# A minibinder against 3-dehydroquinate dehydratase

The binder covers a largely hydrophobic surface of 3-dehydroquinate dehydratase from Pseudomonadota, where a strand with accessible backbone groups runs between loops and helices. The starting design has 80 residues and lays two helices across this patch. All structures and binding effects here are computed, not measured.

Target sequence: MTRSKRSQKAESPPPPQARILVLHGPNLNLLGESRARADGVLLESFQSNHEGQLIDRVQAAASEGVAFIVINPAAYTHTSVALRDALAAVQIPYVEVHLSNVHAREPFRQHSYFSDRAVGVVCGLGAYGYLAALEFALTRLREHNN

Starting binder: MSEAERRRYERILRHKNLNEATSRDFIAFIDKLIQGAKESGNIDEEYLRRLNALKAANEGHLKEHIRSKEALKREFEAAQ

Predicted complex (target, then binder):
Amino acid sequence: MTRSKRSQKAESPPPPQARILVLHGPNLNLLGESRARADGVLLESFQSNHEGQLIDRVQAAASEGVAFIVINPAAYTHTSVALRDALAAVQIPYVEVHLSNVHAREPFRQHSYFSDRAVGVVCGLGAYGYLAALEFALTRLREHNN
Amino acid sequence: MSEAERRRYERILRHKNLNEATSRDFIAFIDKLIQGAKESGNIDEEYLRRLNALKAANEGHLKEHIRSKEALKREFEAAQ
Repeated sequence: MTRSKRSQKAESPPPPQARILVLHGPNLNLLGESRARADGVLLESFQSNHEGQLIDRVQAAASEGVAFIVINPAAYTHTSVALRDALAAVQIPYVEVHLSNVHAREPFRQHSYFSDRAVGVVCGLGAYGYLAALEFALTRLREHNN
Repeated sequence: MSEAERRRYERILRHKNLNEATSRDFIAFIDKLIQGAKESGNIDEEYLRRLNALKAANEGHLKEHIRSKEALKREFEAAQ
């Protein structure tokens, strides 16, 4: 067999790149798109207005080897025990993001099914909240990749 | 207390330990954002207030992670 640089070693695929999943609830369909960089991390985003689709996506994340989730549950923040339970079952670390400053209205913790299990909460920074959460996730995953 | 129950406890405890450590790392990350904002040439005081409020909120979440872990330990020890 003639060898080329990549195929000349009959190489198996490299180990799965570190994967970050960004989940967007209702009305958030464009904010996290296309933030992936070619630096050893695969970034995927998923938006749905439908609770069941978000749950299914979380369940799939476990089998896909997703290492970190950034989630803005939007309207489901205060209502979705089912999405909370899906996140608890897959035990993937996640940061909860909100565009508005929910912390100014105390007590947001009684109104979120996600904050008590999140490794961090970001709110009141608008779209920058996603970037901050992604920067944290990328930094953490690079420490484990190396 | 069965071997299966002990293994479940150990899995849950490992995840709580990881969540606590990651929450500490996230608070340290917020501290870096605060420090960077203070060192900028044009200090945005509202941004700093929001970052400090965010740090305080996440410190509260860390305390909840710690309480949850300690409650689990007490429940397991009581069941021994």

Each mutant is built on and compared with the reference, the best design so far. Residues belong to the binder unless marked as the target's.

## 1. L18Y+F26M

L18Y+F26M is worth a look, because it is predicted to impair binding severely. In helix 1, L18 has no steady target contact, while F26 rests against target V95, G120, V122 and F136. The mutant cannot be placed reliably. Losing the ring may underfill this hydrophobic patch, though neither swap is tested alone.

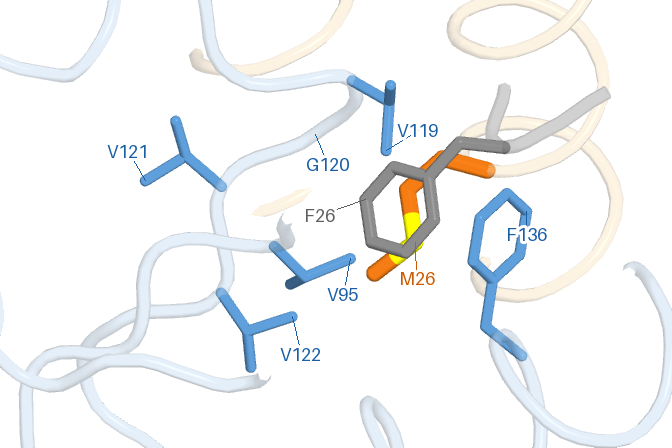
F26M near target V95, V122 and F136, with the old side chain gray, the new one orange and target residues blue. Each close-up shows one of several predicted models, with close polar atoms joined by dashes; the discussion ignores those that don't recur across predictions.

## 2. H61M

Relative to the reference, H61M makes a poorer predicted binder. H61, in helix 2, touches target S115 and hydrogen-bonds to its backbone. Long, flexible methionine may fit this spot badly, but there is no dependable complex to inspect.

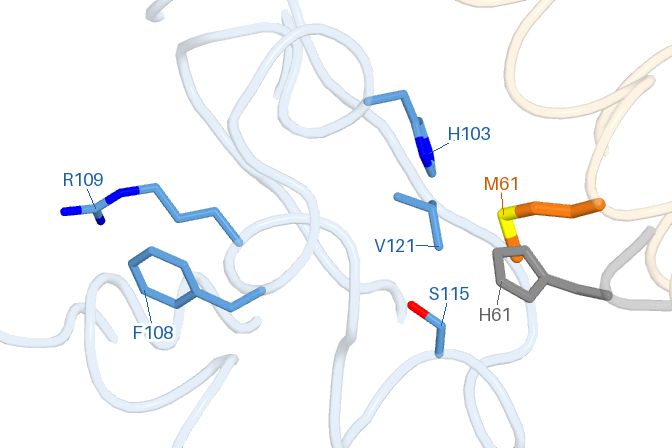
H61M beside target S115 and V121.

## 3. L54Y+N58D

In the L54Y+N58D mutant, the modelled interaction is greatly weakened, and the binder's position becomes uncertain. From helix 2, L54 normally meets target V122, and N58 hydrogen-bonds to the backbone of target V121. Tyrosine may be too bulky, or aspartate may fail for lack of a hydrogen-bond donor.

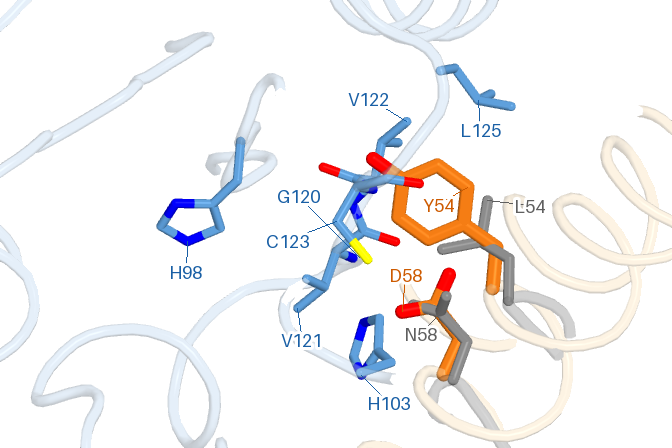
L54Y+N58D overlaid on the reference pose, near target V121 and V122.

## 4. F26L+H61V

F26L+H61V deserves a look, because it sharply lowers predicted binding. It removes the rings facing target V122 and S115, respectively, and no convincing complex forms. Leucine may be too small to replace F26, although the two effects are not separated here.

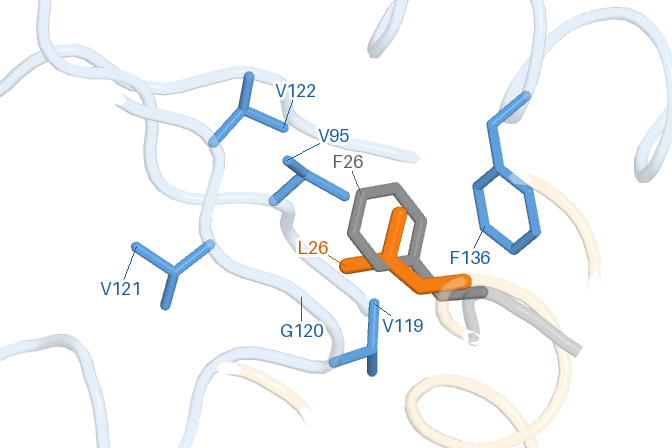
F26L overlaid on the reference pose, near target V95, V122 and F136.

## 5. D25N+R50N

Compared with the reference, D25N+R50N makes a far poorer predicted binder, with no settled placement. D25 in helix 1 forms a salt bridge with target R140, while R50 in helix 2 hydrogen-bonds to the backbone of target G124. Asparagine has neither aspartate's charge nor arginine's reach, so either loss could matter.

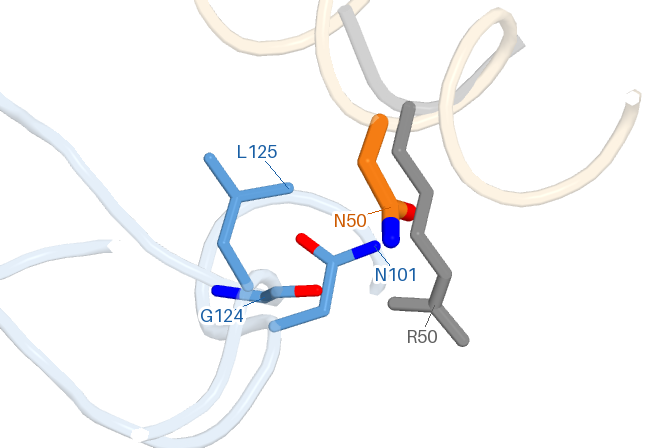
R50N overlaid on the reference pose, beside target G124 and L125.

## 6. H65V

In the H65V mutant, the computed interaction is much weaker, and the bound arrangement is unclear. H65, in helix 2, only grazes target D116 and A118, so its contacts do not explain so large a loss.

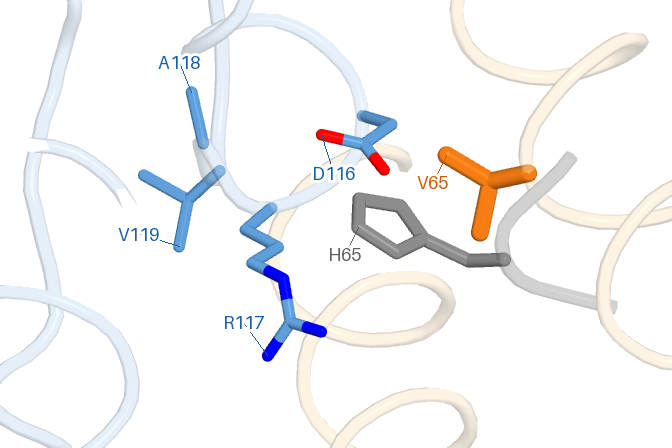
H65V near target D116, R117 and A118.

## 7. T22I

T22I merits attention, because it greatly improves predicted binding. In helix 1, T22 touches target V119, F136 and R140, hydrogen-bonding to the last. Isoleucine gives up that bond, keeps those neighbours and reaches target P93, while binder N19 gains contact with target V119. Fuller nonpolar packing probably outweighs the lost bond. This mutant becomes the reference.

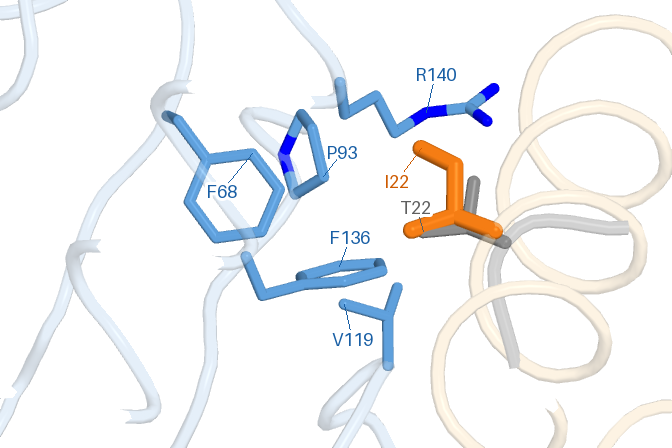
T22I among target P93, V119, F136 and R140.

## 8. A57L+H65Y

Relative to the reference, A57L+H65Y makes a roughly equivalent predicted binder. In helix 2, L57 reaches target H103 and V121, where alanine has no steady contact. The reference's H65 now lies against target R117 and hydrogen-bonds to the backbone of target A118, whereas tyrosine merely brushes target D116. Gain and loss may cancel, and neither swap is kept.

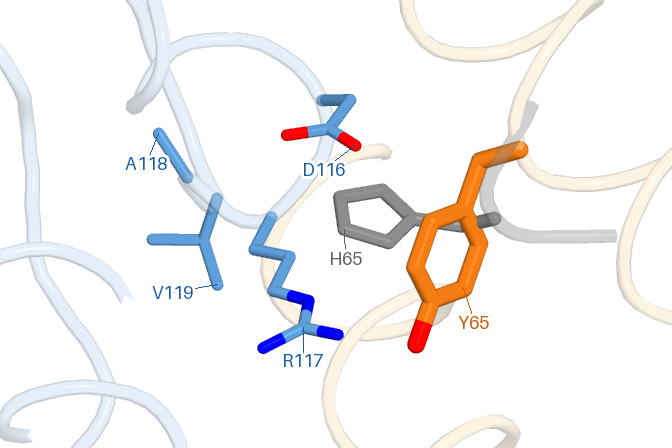
H65Y beside target D116, R117 and A118.

## 9. A21D+H61V

In the A21D+H61V mutant, the predicted interaction is strengthened. Position 21 in helix 1 has no steady target contact before or after. H61 rests on target S115 and V121, which valine only skims, and binder E64 now meets target D116 despite their like charges. These contacts do not explain the gain. Both swaps carry forward.

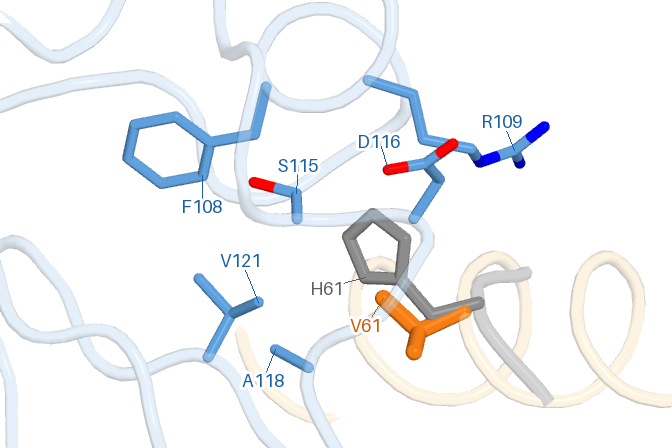
H61V near target S115, A118 and V121.

## 10. N58E

N58E is worth noting, because it is predicted to damage binding badly, leaving no trustworthy complex. N58 hydrogen-bonds to the backbone of target V121. Glutamate, like aspartate in mutant 3, brings negative charge and cannot donate a hydrogen bond, which suggests that this strand needs the amide.

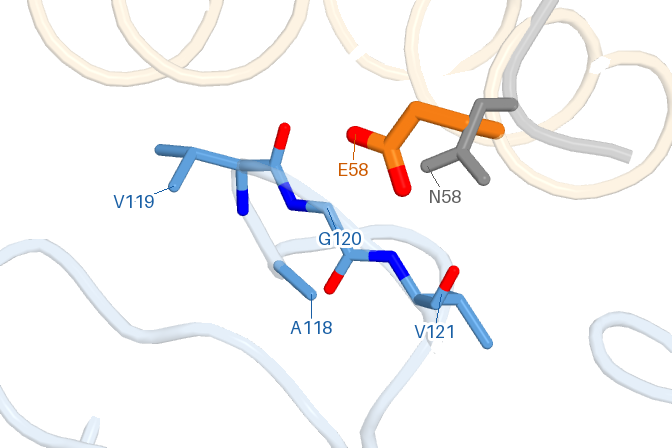
N58E overlaid on the reference pose, beside target G120 and V121.

## 11. H15F+N17K+A37V+Y47M

Against the reference, H15F+N17K+A37V+Y47M makes a better predicted binder. In helix 1, F15 trades histidine's hydrogen bond to target Q91 for broader packing across target Q91, I92 and P93. Positions 17 and 37 have no steady target contact either way. In helix 2, M47 meets target L125 as tyrosine does, and L54 gains target C123 and L125. The extra packing plausibly helps, but no single swap can take the credit. All four enter the reference.

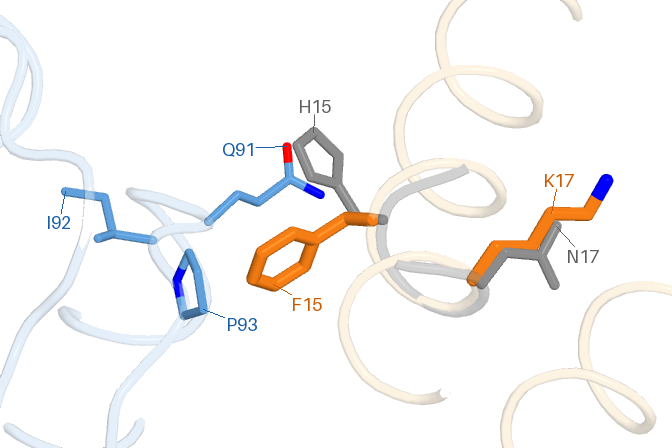
H15F+N17K with target Q91, I92 and P93.

## 12. F29Y+V61S

In the F29Y+V61S mutant, the modelled interaction is weakened. In helix 1, Y29 retains phenylalanine's contacts with target A132, E135 and F136, adding hydrogen bonds to target E135 and the backbone of target A132. Serine, like valine, hardly reaches the target. The new bonds may not repay the cost of stripping water from the hydroxyl, or V61S may be responsible.

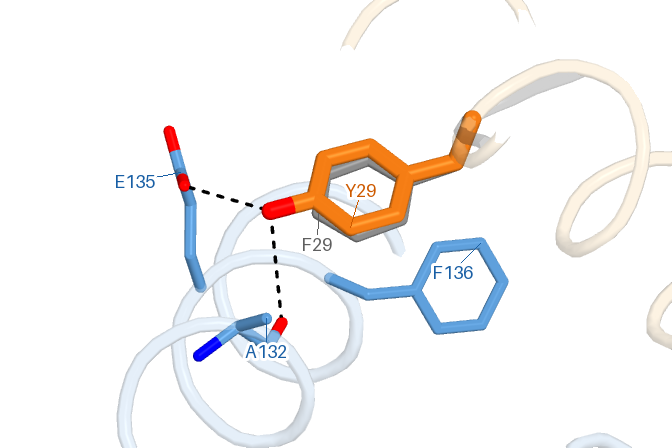
F29Y against target A132, E135 and F136.

## 13. R50K

Relative to the reference, R50K gives about the same predicted binding. Lysine preserves both the hydrogen bond to the backbone of target G124 and the contact with target L125, so either long, positive side chain seems to serve. The reference retains arginine.

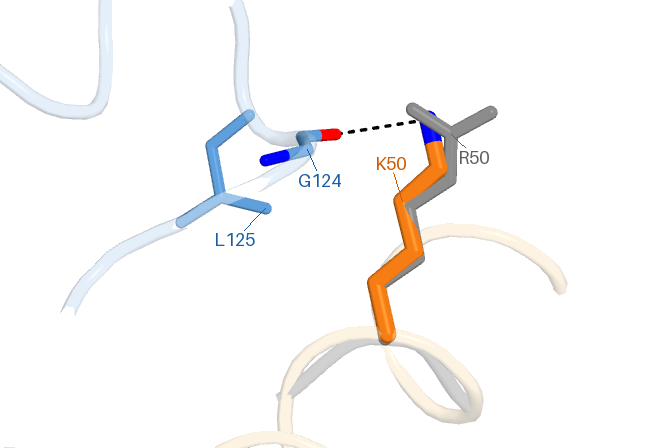
R50K beside target G124 and L125.

## 14. F26W

F26W is worth a look, because it leaves predicted binding essentially unchanged. Tryptophan keeps the contacts with target V95, G120, V122 and F136 and adds target A133. The patch apparently accepts a larger ring without rewarding it, and F26 stays.

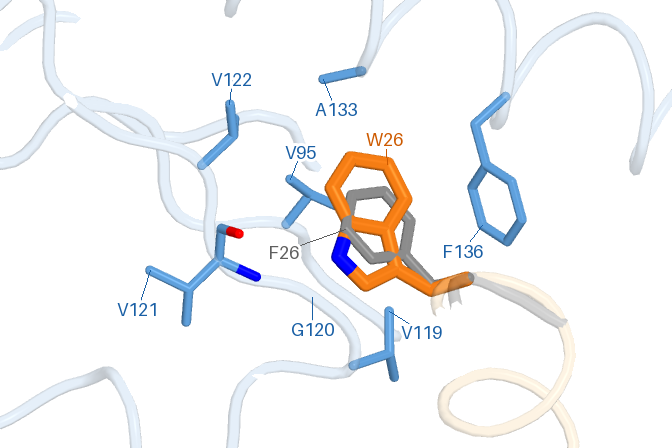
F26W among target V95, V122, A133 and F136.

## 15. F15I

Compared with the reference, F15I makes a poorer predicted binder. Isoleucine still touches target Q91 but loses target I92 and P93, and binder L54 loses target C123 and L125. A broad ring probably covers this loop better than a shorter, branched side chain.

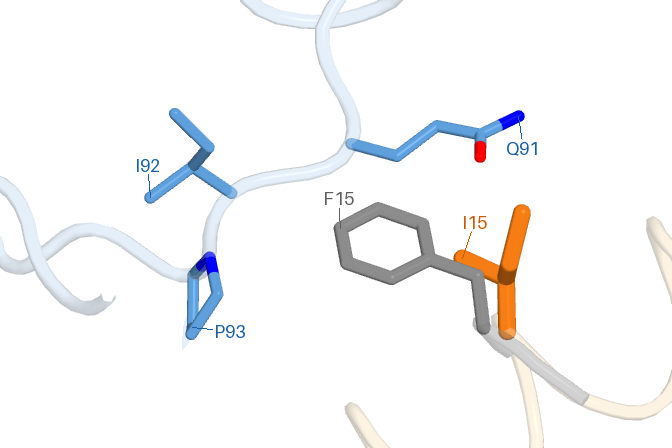
F15I beside target Q91, I92 and P93.

## 16. F15W+F29D+L54F+N58E

In the F15W+F29D+L54F+N58E mutant, the computed interaction is drastically weakened, with no reliable binding geometry. The swaps enlarge F15 and L54, which face target P93 and V122, put an acid near target E135, and remove the amide bonded to target V121. N58E is very damaging alone and could suffice, so the others cannot be judged.

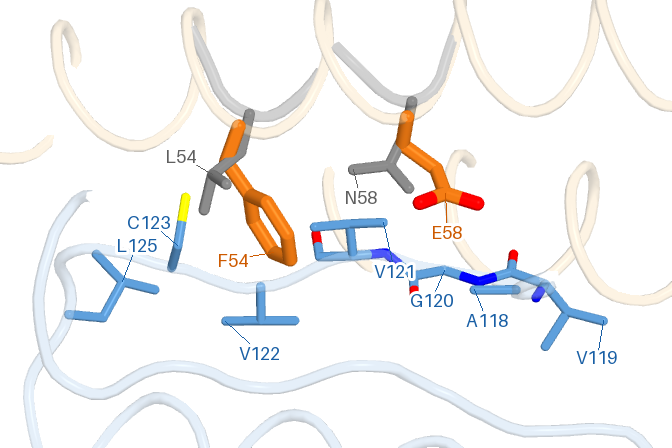
L54F+N58E overlaid on the reference pose, near target V121, V122 and L125.

## The final design

The best design is mutant 11, which carries H15F+N17K+A21D+T22I+A37V+Y47M+H61V. It forms a confidently modelled interface and is predicted to bind far better than the start.

Final binder: MSEAERRRYERILRFKKLNEDISRDFIAFIDKLIQGVKESGNIDEEMLRRLNALKAANEGVLKEHIRSKEALKREFEAAQ

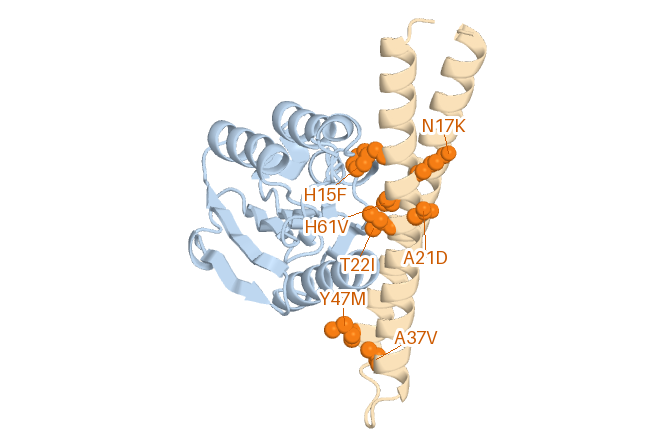
The final complex, with the target pale blue, the binder pale orange and side chains that differ from the start as orange spheres.

## What this target wants

The predictions favor a hydrophobic face on helix 1: phenylalanine at 15 over target Q91 to P93, isoleucine at 22 against target P93 and V119, and phenylalanine or tryptophan at 26 over target V95 and V122. F29 and the salt bridge from D25 to target R140 complete this face, though both are changed only alongside other swaps.

On helix 2, they favor hydrogen bonds to the target backbone, from asparagine at 58, arginine or lysine at 50, and probably histidine at 65. Nonpolar M47 and L54 cover target L125.

The predictions argue against an acid at 58, isoleucine at 15, methionine at 61, valine at 65 and, less certainly, smaller nonaromatic residues at 26. Extra contacts or hydrogen bonds do not by themselves ensure stronger predicted binding.